Researcher: The target, a Rap1a immunity protein domain-containing protein from Tritonibacter mobilis, ends in a phenylalanine that lies against our antibody Fv.

Target: MCVAFLFSGTLVSAGSISGNDLLEGCEADNPIGVERGFCLGFIMGAVDGLKWGALRGIQLVKPDEFDSESYNAITDLALQTCPPDGVENGQIVDIVVQYLAANPQARHNSARALIQLALSESFPCF

Starting heavy and light chains: VH: QVQLQHSGGGLEQPGGSLRISCAASGFKNNYGAMSWVRQAPGKGLQWVSTIYFFNDDAHYADSVRGRFTVSRDTSKNMVYLQMNSLRVEDTALYYCVKNQHSRNFWGQGTLVTVSS VL: DIQMTQSPATLSVSPGETVTLSCRASQSVNGYLAWYRHKAGQAPMILVSGILSQASGAPARFSGSGYGTEFTLTITSLQSEDFAVYYCLQFKTSLPTFGQGTKVEVK

Computed backbone of the complex, before any changes:
Amino acid sequence: MCVAFLFSGTLVSAGSISGNDLLEGCEADNPIGVERGFCLGFIMGAVDGLKWGALRGIQLVKPDEFDSESYNAITDLALQTCPPDGVENGQIVDIVVQYLAANPQARHNSARALIQLALSESFPCF
Amino acid sequence: QVQLQHSGGGLEQPGGSLRISCAASGFKNNYGAMSWVRQAPGKGLQWVSTIYFFNDDAHYADSVRGRFTVSRDTSKNMVYLQMNSLRVEDTALYYCVKNQHSRNFWGQGTLVTVSS
Amino acid sequence: DIQMTQSPATLSVSPGETVTLSCRASQSVNGYLAWYRHKAGQAPMILVSGILSQASGAPARFSGSGYGTEFTLTITSLQSEDFAVYYCLQFKTSLPTFGQGTKVEVK
Repeated sequence: MCVAFLFSGTLVSAGSISGNDLLEGCEADNPIGVERGFCLGFIMGAVDGLKWGALRGIQLVKPDEFDSESYNAITDLALQTCPPDGVENGQIVDIVVQYLAANPQARHNSARALIQLALSESFPCF
Repeated sequence: QVQLQHSGGGLEQPGGSLRISCAASGFKNNYGAMSWVRQAPGKGLQWVSTIYFFNDDAHYADSVRGRFTVSRDTSKNMVYLQMNSLRVEDTALYYCVKNQHSRNFWGQGTLVTVSS
Repeated sequence: DIQMTQSPATLSVSPGETVTLSCRASQSVNGYLAWYRHKAGQAPMILVSGILSQASGAPARFSGSGYGTEFTLTITSLQSEDFAVYYCLQFKTSLPTFGQGTKVEVK
């Protein structure tokens, strides 16, 4: 583990994209699909990464109790985000973009953190 | 801090109609969701409906589907429950509820009485 | 609808005791289960949300366990404010349903 100190000294944070950067990409005037591809791809990739990170954190605490049938319940509850059945990816994108536009005071923060907040606010768990 | 204020309620006859309201403050109402939960006298809690603010997607318990309509007025941060074709079993204290990060925010409730 | 059945219906206990309340679902709700405490004259208070979470602001003496169809709420060292009615709620489906409640009363 002494190699870890080299990574800590040179690592670039995975949260380098801000909410401002994401909103700019999602609202670009260009009708060419590259900016829409970035917007959708980043948001859905971040959602997947948030779910995976939540799952791995829980597996660390409860290594023998996890199964694949529990995946959605575990990630939903850990992220405090419980979407009803039938929510589509385009709807997820629209929610995130609306949240960013409505919260200029927070857009300097990590886009991944703002994505999590936007979804948990829109789809609360009981 | 979220605050929920009820209005409306009262006495109605079976088959009648009534609208109850919930005013919200302390959070943005352009996204999120709110629920109506009721408690009949001497009974437990019963979920009635939920409305998701993003697209006004509404969900109802079977016992009220087709008779009750949940809606909102975005400009006033208001959520409404329109109750038509009332029945005696709809008599209850009606709460509006907002979930936020494993916490619920509940209004004080408004009483609806249906009796002939 | 998923029906939630709580037991016992009433529990008479003294302050300081440890109690366990049960909740059974008519079909699997996975981990989408919450516990609420409801004191007369007050709004209900969420105690546990999901299989891994104590709700924010809930006292540490409340803990939930279970998965699928059978769930328990344990209250250690029962306090005076804990004499109330307790509800479980499933929220796996778009039609959430409460159990009928368990009344915890002073002996």

Modeller: Every structure and binding outcome here is computed, not measured. Numbering is sequential along each chain, and residues without a heavy-chain or light-chain label are the target's.

Researcher: With light-chain p.Ala34Leu in CDR-L1, is binding tightened or loosened?

Modeller: Loosened, by the look of the prediction. The alanine only grazes that terminal Phe126. Leucine yields no reliable pose, perhaps because there is little room.

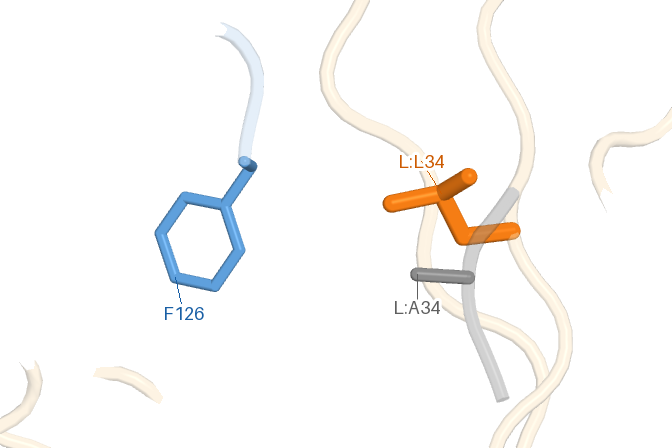
Light-chain p.Ala34Leu beside Phe126, with the old side chain gray, the new one orange and target residues blue. Throughout, dashed lines are the polar contacts of just the one model drawn; the text follows the consensus of the predictions, so the two can differ.

Researcher: Does heavy-chain p.His101Arg in CDR-H3 make the binder stickier?

Modeller: No, it is predicted to be about equally sticky. Histidine lies against Gln80 and hydrogen-bonds to it and Glu121. Arginine exchanges these for a salt bridge with Glu121, apparently an even trade. We keep the starting design.

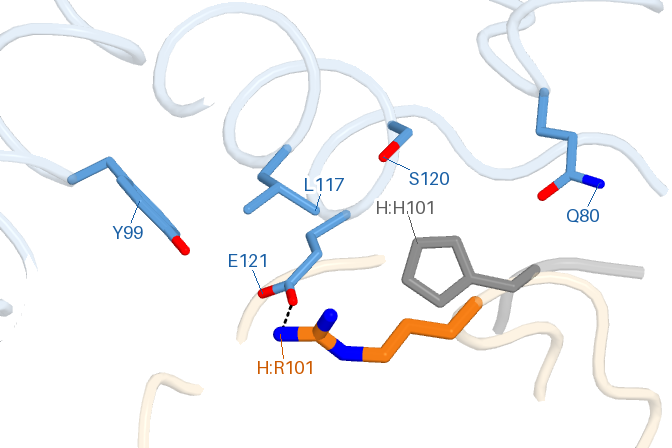
Heavy-chain p.His101Arg with Gln80 and Glu121.

Researcher: How does light-chain p.Tyr32His, in CDR-L1, compare?

Modeller: Its predicted binding is far weaker. Tyrosine packs against Ala73, Asp76, Leu77 and Cys82, hydrogen-bonding to Asp76 and the backbone of Asn72 and Ala73. Histidine may be too short to span this patch, though no dependable pose emerges to confirm that.

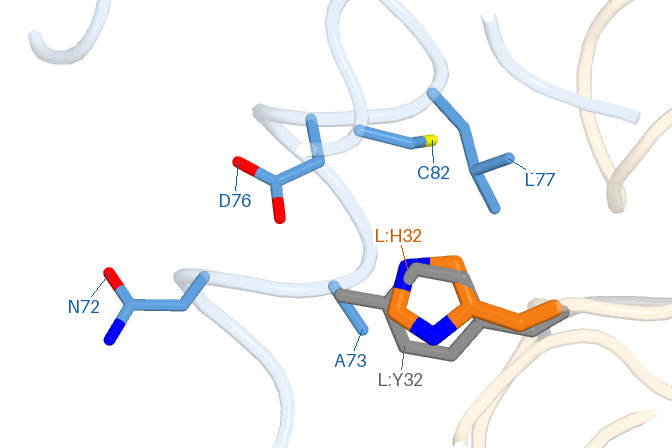
Light-chain p.Tyr32His with Asn72, Ala73, Asp76, Leu77 and Cys82.

Researcher: Does heavy-chain p.Gly32Lys in CDR-H1 tighten or loosen binding?

Modeller: It loosens it in the model. Glycine brushes Glu121 and Ser122. Lysine packs against Glu121 and bonds to it backbone to backbone, but heavy-chain Tyr31 loses Glu121, and light-chain Ser49 and Pro96 lose Phe126. The added bulk probably unsettles the surrounding fit.

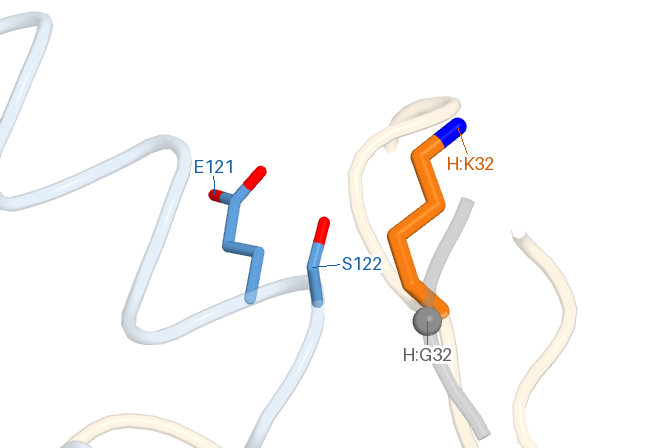
Heavy-chain p.Gly32Lys with Glu121 and Ser122.

Researcher: Is the binder stickier with heavy-chain p.Ser102Gln in CDR-H3?

Modeller: No, about the same is expected. Serine hydrogen-bonds to Gln80, while glutamine finds no lasting partner, so that bond seems dispensable. The starting design stays.

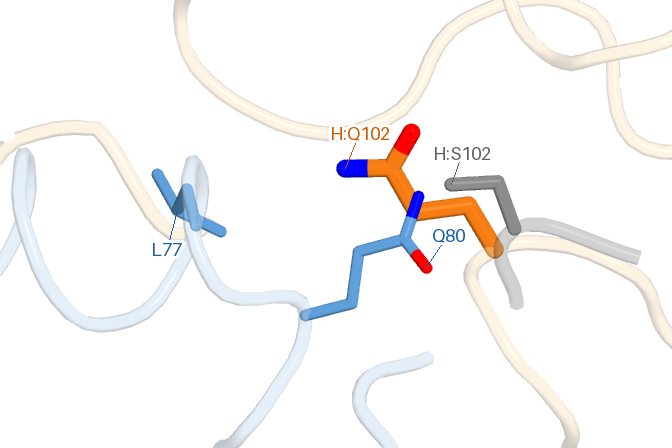
Heavy-chain p.Ser102Gln with Leu77 and Gln80.

Researcher: Describe how light-chain p.Tyr32Arg binds.

Modeller: More tightly, as predicted. In place of the tyrosine's contacts, arginine forms a salt bridge with Asp76, lies against Cys82 and Pro83, and hydrogen-bonds to the Pro83 backbone. The pose shifts: light-chain residues 28, 30 and 31 gain hydrogen bonds to Glu69, while light-chain Tyr67 leaves Ser70 and heavy-chain Tyr31 leaves Tyr99. Both the charge pairing and the new seating may help. This becomes the working design.

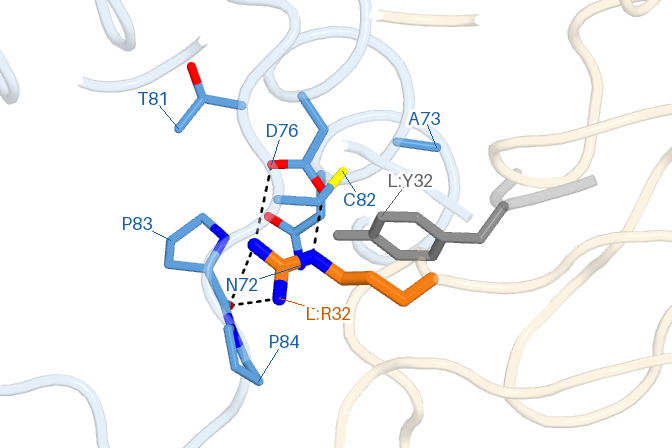
Light-chain p.Tyr32Arg with Asp76, Cys82 and Pro83.

Researcher: With heavy-chain p.Tyr52Phe in CDR-H2 and light-chain p.Gly50Ala in CDR-L2, is binding tightened or loosened?

Modeller: Loosened, computationally. The tyrosine rests on Pro84 and Phe123, whereas phenylalanine only skims Pro84 and Ser122. Light-chain position 50 barely reaches the target either way. Its neighbours gain packing on Phe66, Ile74 and Leu77, but the Glu69 bonds disappear. Either substitution could be responsible.

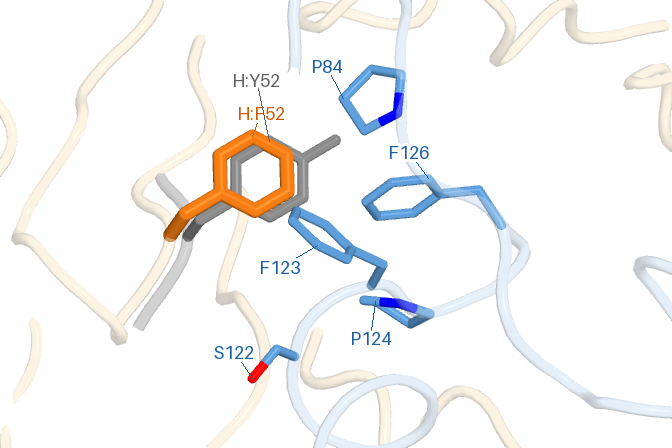
Heavy-chain p.Tyr52Phe with Pro84, Ser122 and Phe123.

Researcher: Do heavy-chain p.Tyr31Phe in CDR-H1 and p.His101Gly make it stickier?

Modeller: Yes, stickier in the prediction. The tyrosine packs only against Glu121; phenylalanine also covers Gln98, Tyr99 and Ala102, a helical surface that plausibly suits a nonpolar ring. The histidine, by now against Glu121 and backbone-bonded to Cys125, gives way to a glycine backbone-bonded to Ser120. The pose shifts, dropping the Glu69 bonds, while heavy-chain Gln100 hydrogen-bonds to Glu121 and light-chain Arg32 reaches Leu77. Credit cannot be divided, and both substitutions join the working design.

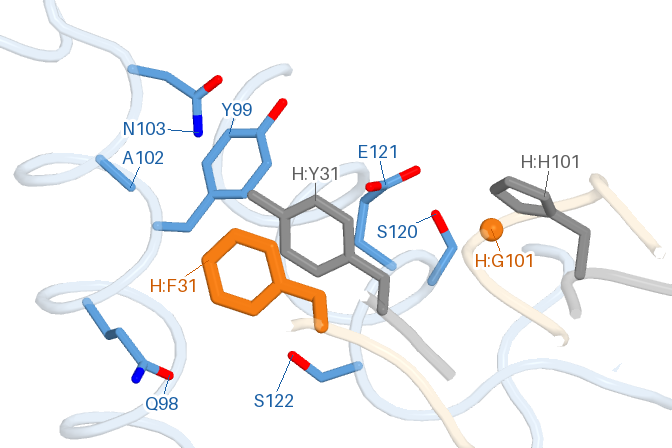
Heavy-chain p.Tyr31Phe and p.His101Gly with Gln98, Tyr99, Ala102, Ser120 and Glu121.

Researcher: How do heavy-chain p.Phe31Arg and p.Ser102Pro compare with that?

Modeller: The pair is predicted to bind more weakly. Arginine makes a salt bridge with Glu121 but abandons the ring's packing on Gln98, Tyr99 and Ala102, and heavy-chain Gln100 loses its Glu121 bond. Proline, like serine, just grazes Gln80. Lost packing is a plausible cause, although proline could also constrain the loop.

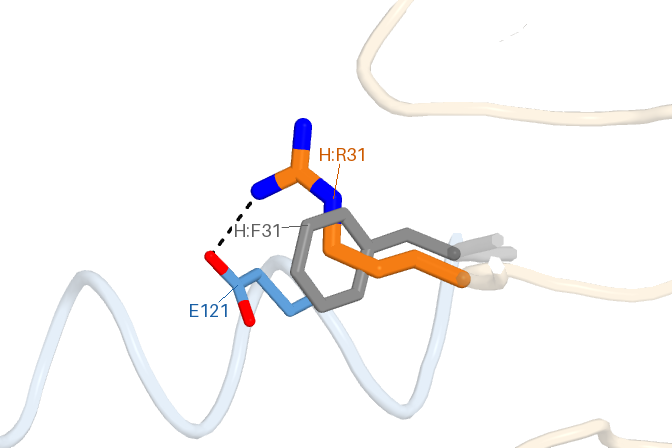
Heavy-chain p.Phe31Arg with Glu121, the old binder laid onto the new pose.

Researcher: Do heavy-chain p.Phe54Leu in CDR-H2 and light-chain p.Ile51Glu in CDR-L2 tighten or loosen binding?

Modeller: They loosen predicted binding greatly. The phenylalanine lies against Gln91, Asp94 and Ile95, and the isoleucine brushes Leu77. Losing the ring or bringing charge near a leucine could each hurt, but the variant has no trustworthy pose to inspect.

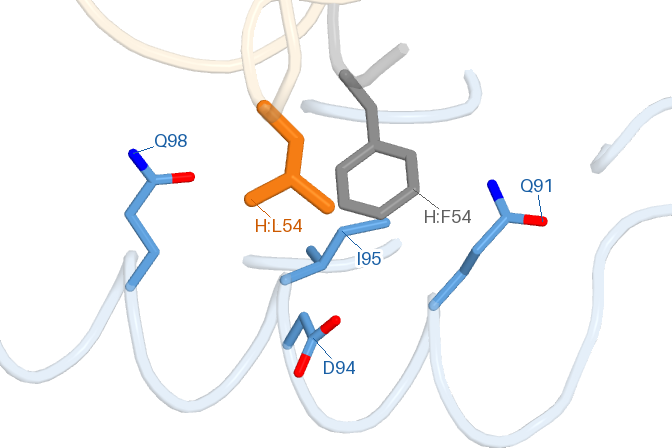
Heavy-chain p.Phe54Leu with Gln91, Asp94, Ile95 and Gln98.

Researcher: Is it stickier with heavy-chain p.Gly32Val and light-chain p.Leu89Tyr in CDR-L3?

Modeller: No, it is expected to be far less sticky. The glycine now bonds backbone to backbone with Glu121, and the leucine lightly touches Phe126. Both replacements are larger, so crowding is possible, but the model cannot place this variant reliably.

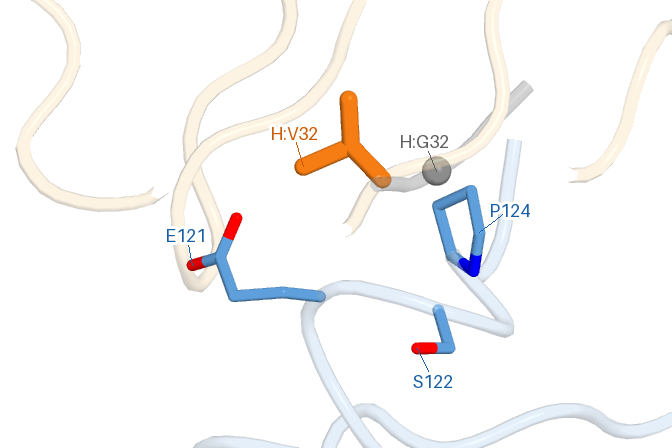
Heavy-chain p.Gly32Val with Glu121, Ser122 and Pro124.

Researcher: Describe the variant with light-chain p.Arg32Trp and p.Leu89Trp.

Modeller: Its computed binding is much weaker than the working design's. The arginine packs against Ala73 and Leu77, and the leucine sits just by Phe126. With the tryptophans, no convincing pose remains. Both aromatics tried at light-chain position 89 fare badly, hinting at limited space, though neither is tested alone.

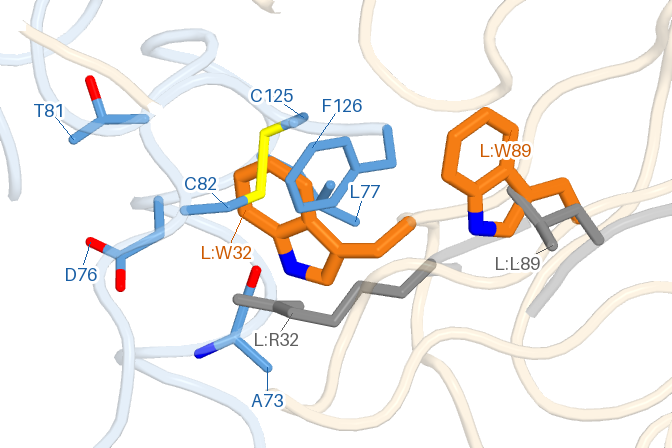
Light-chain p.Arg32Trp and p.Leu89Trp with Ala73, Leu77 and Phe126, the variant laid onto the earlier design's pose.

Researcher: With heavy-chain p.Tyr52Arg and p.Gly101Leu, is binding tightened or loosened?

Modeller: Sharply loosened, the prediction says. Arginine keeps the tyrosine's packing on Pro84 and Phe123 and adds a hydrogen bond to the Ser122 backbone. Leucine trades the glycine's Ser120 bond for packing on Gln80. The pose shifts, heavy-chain Phe31 leaves Ala102 for Ile95 and Ala118, and heavy-chain Gln100 loses its Glu121 bond. These contacts do not readily explain so large a drop.

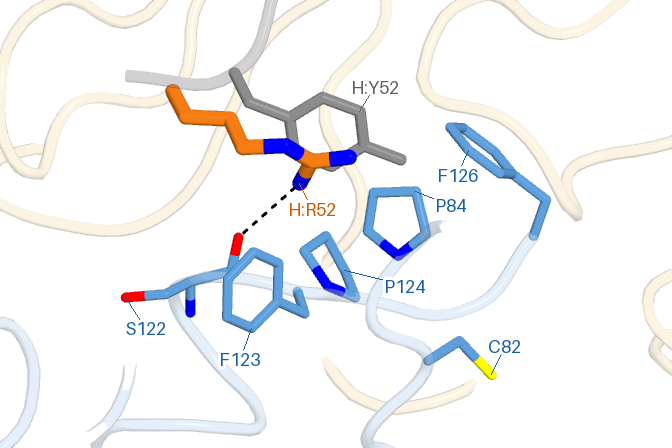
Heavy-chain p.Tyr52Arg with Pro84, Ser122 and Phe123.

Researcher: Do heavy-chain p.Asn99Trp in CDR-H3 and light-chain p.Arg32Tyr make it stickier?

Modeller: Yes, it is modelled as stickier. Tryptophan meets Pro124 and Phe126 as asparagine does, presumably with more nonpolar surface. The restored tyrosine keeps the arginine's Ala73 and Leu77 contacts, adds Asp76 and Cys82, and hydrogen-bonds to Asp76. Arginine has already lost its salt bridge in this pose, so its earlier advantage may have lapsed. Neither substitution is isolated here, and both enter the working design.

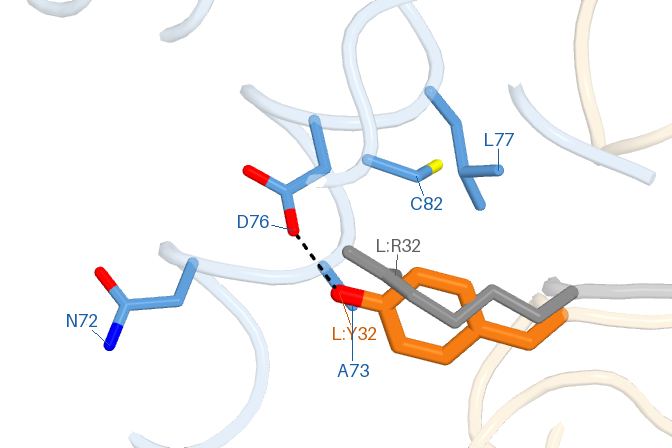
Light-chain p.Arg32Tyr with Ala73, Asp76, Leu77 and Cys82.

Researcher: How does light-chain p.Phe91Tyr, in CDR-L3, compare?

Modeller: It is predicted to bind about as well as the working design. Either ring packs against Leu77, Cys125 and Phe126, and the hydroxyl gains no evident partner, so phenylalanine stays.

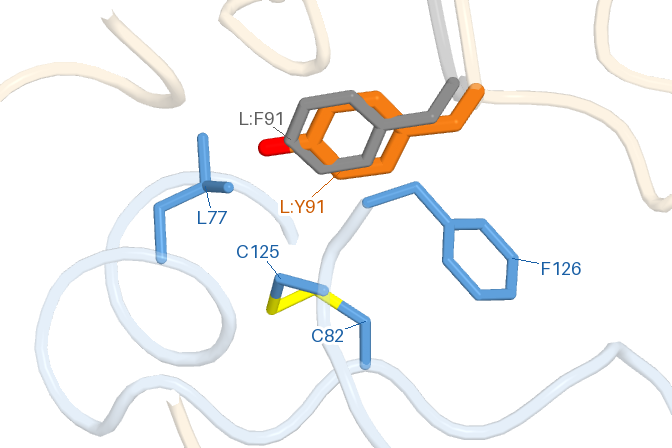
Light-chain p.Phe91Tyr with Leu77, Cys125 and Phe126.

Researcher: Which design is best overall?

Modeller: The one with heavy-chain p.Tyr31Phe, p.Asn99Trp and p.His101Gly, its light chain back at the starting sequence. It has a confidently modelled interface and far better predicted binding than the start.

Final design: VH: QVQLQHSGGGLEQPGGSLRISCAASGFKNNFGAMSWVRQAPGKGLQWVSTIYFFNDDAHYADSVRGRFTVSRDTSKNMVYLQMNSLRVEDTALYYCVKWQGSRNFWGQGTLVTVSS VL: DIQMTQSPATLSVSPGETVTLSCRASQSVNGYLAWYRHKAGQAPMILVSGILSQASGAPARFSGSGYGTEFTLTITSLQSEDFAVYYCLQFKTSLPTFGQGTKVEVK

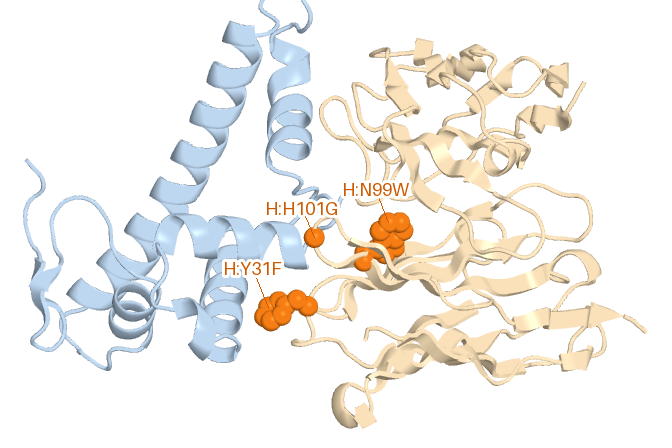
The whole final complex, target pale blue and binder pale orange, with side chains that differ from the start as orange spheres.

Researcher: What does this target want from a binder?

Modeller: The predictions favor aromatic packing: heavy-chain Trp47 and Trp99 and light-chain Phe91 around Phe126, heavy-chain Tyr52 on Pro84 and Phe123, and heavy-chain Phe31 and Phe54 along the helix from Gln91 to Ala102. Light-chain position 32 suits a long side chain that can bond to Asp76, tyrosine or arginine depending on context, rather than histidine.

Glu121 takes polar partners, namely heavy-chain Gln100, a salt bridge from heavy-chain Arg103, and the backbone of heavy-chain Gly32. Salt bridges to it from heavy-chain positions 31 or 101 bring no predicted gain, and the best design has glycine at the latter. The predictions discourage enlarging heavy-chain Gly32 or light-chain Ala34 and, less certainly, putting aromatics at light-chain position 89 or a charge at light-chain position 51.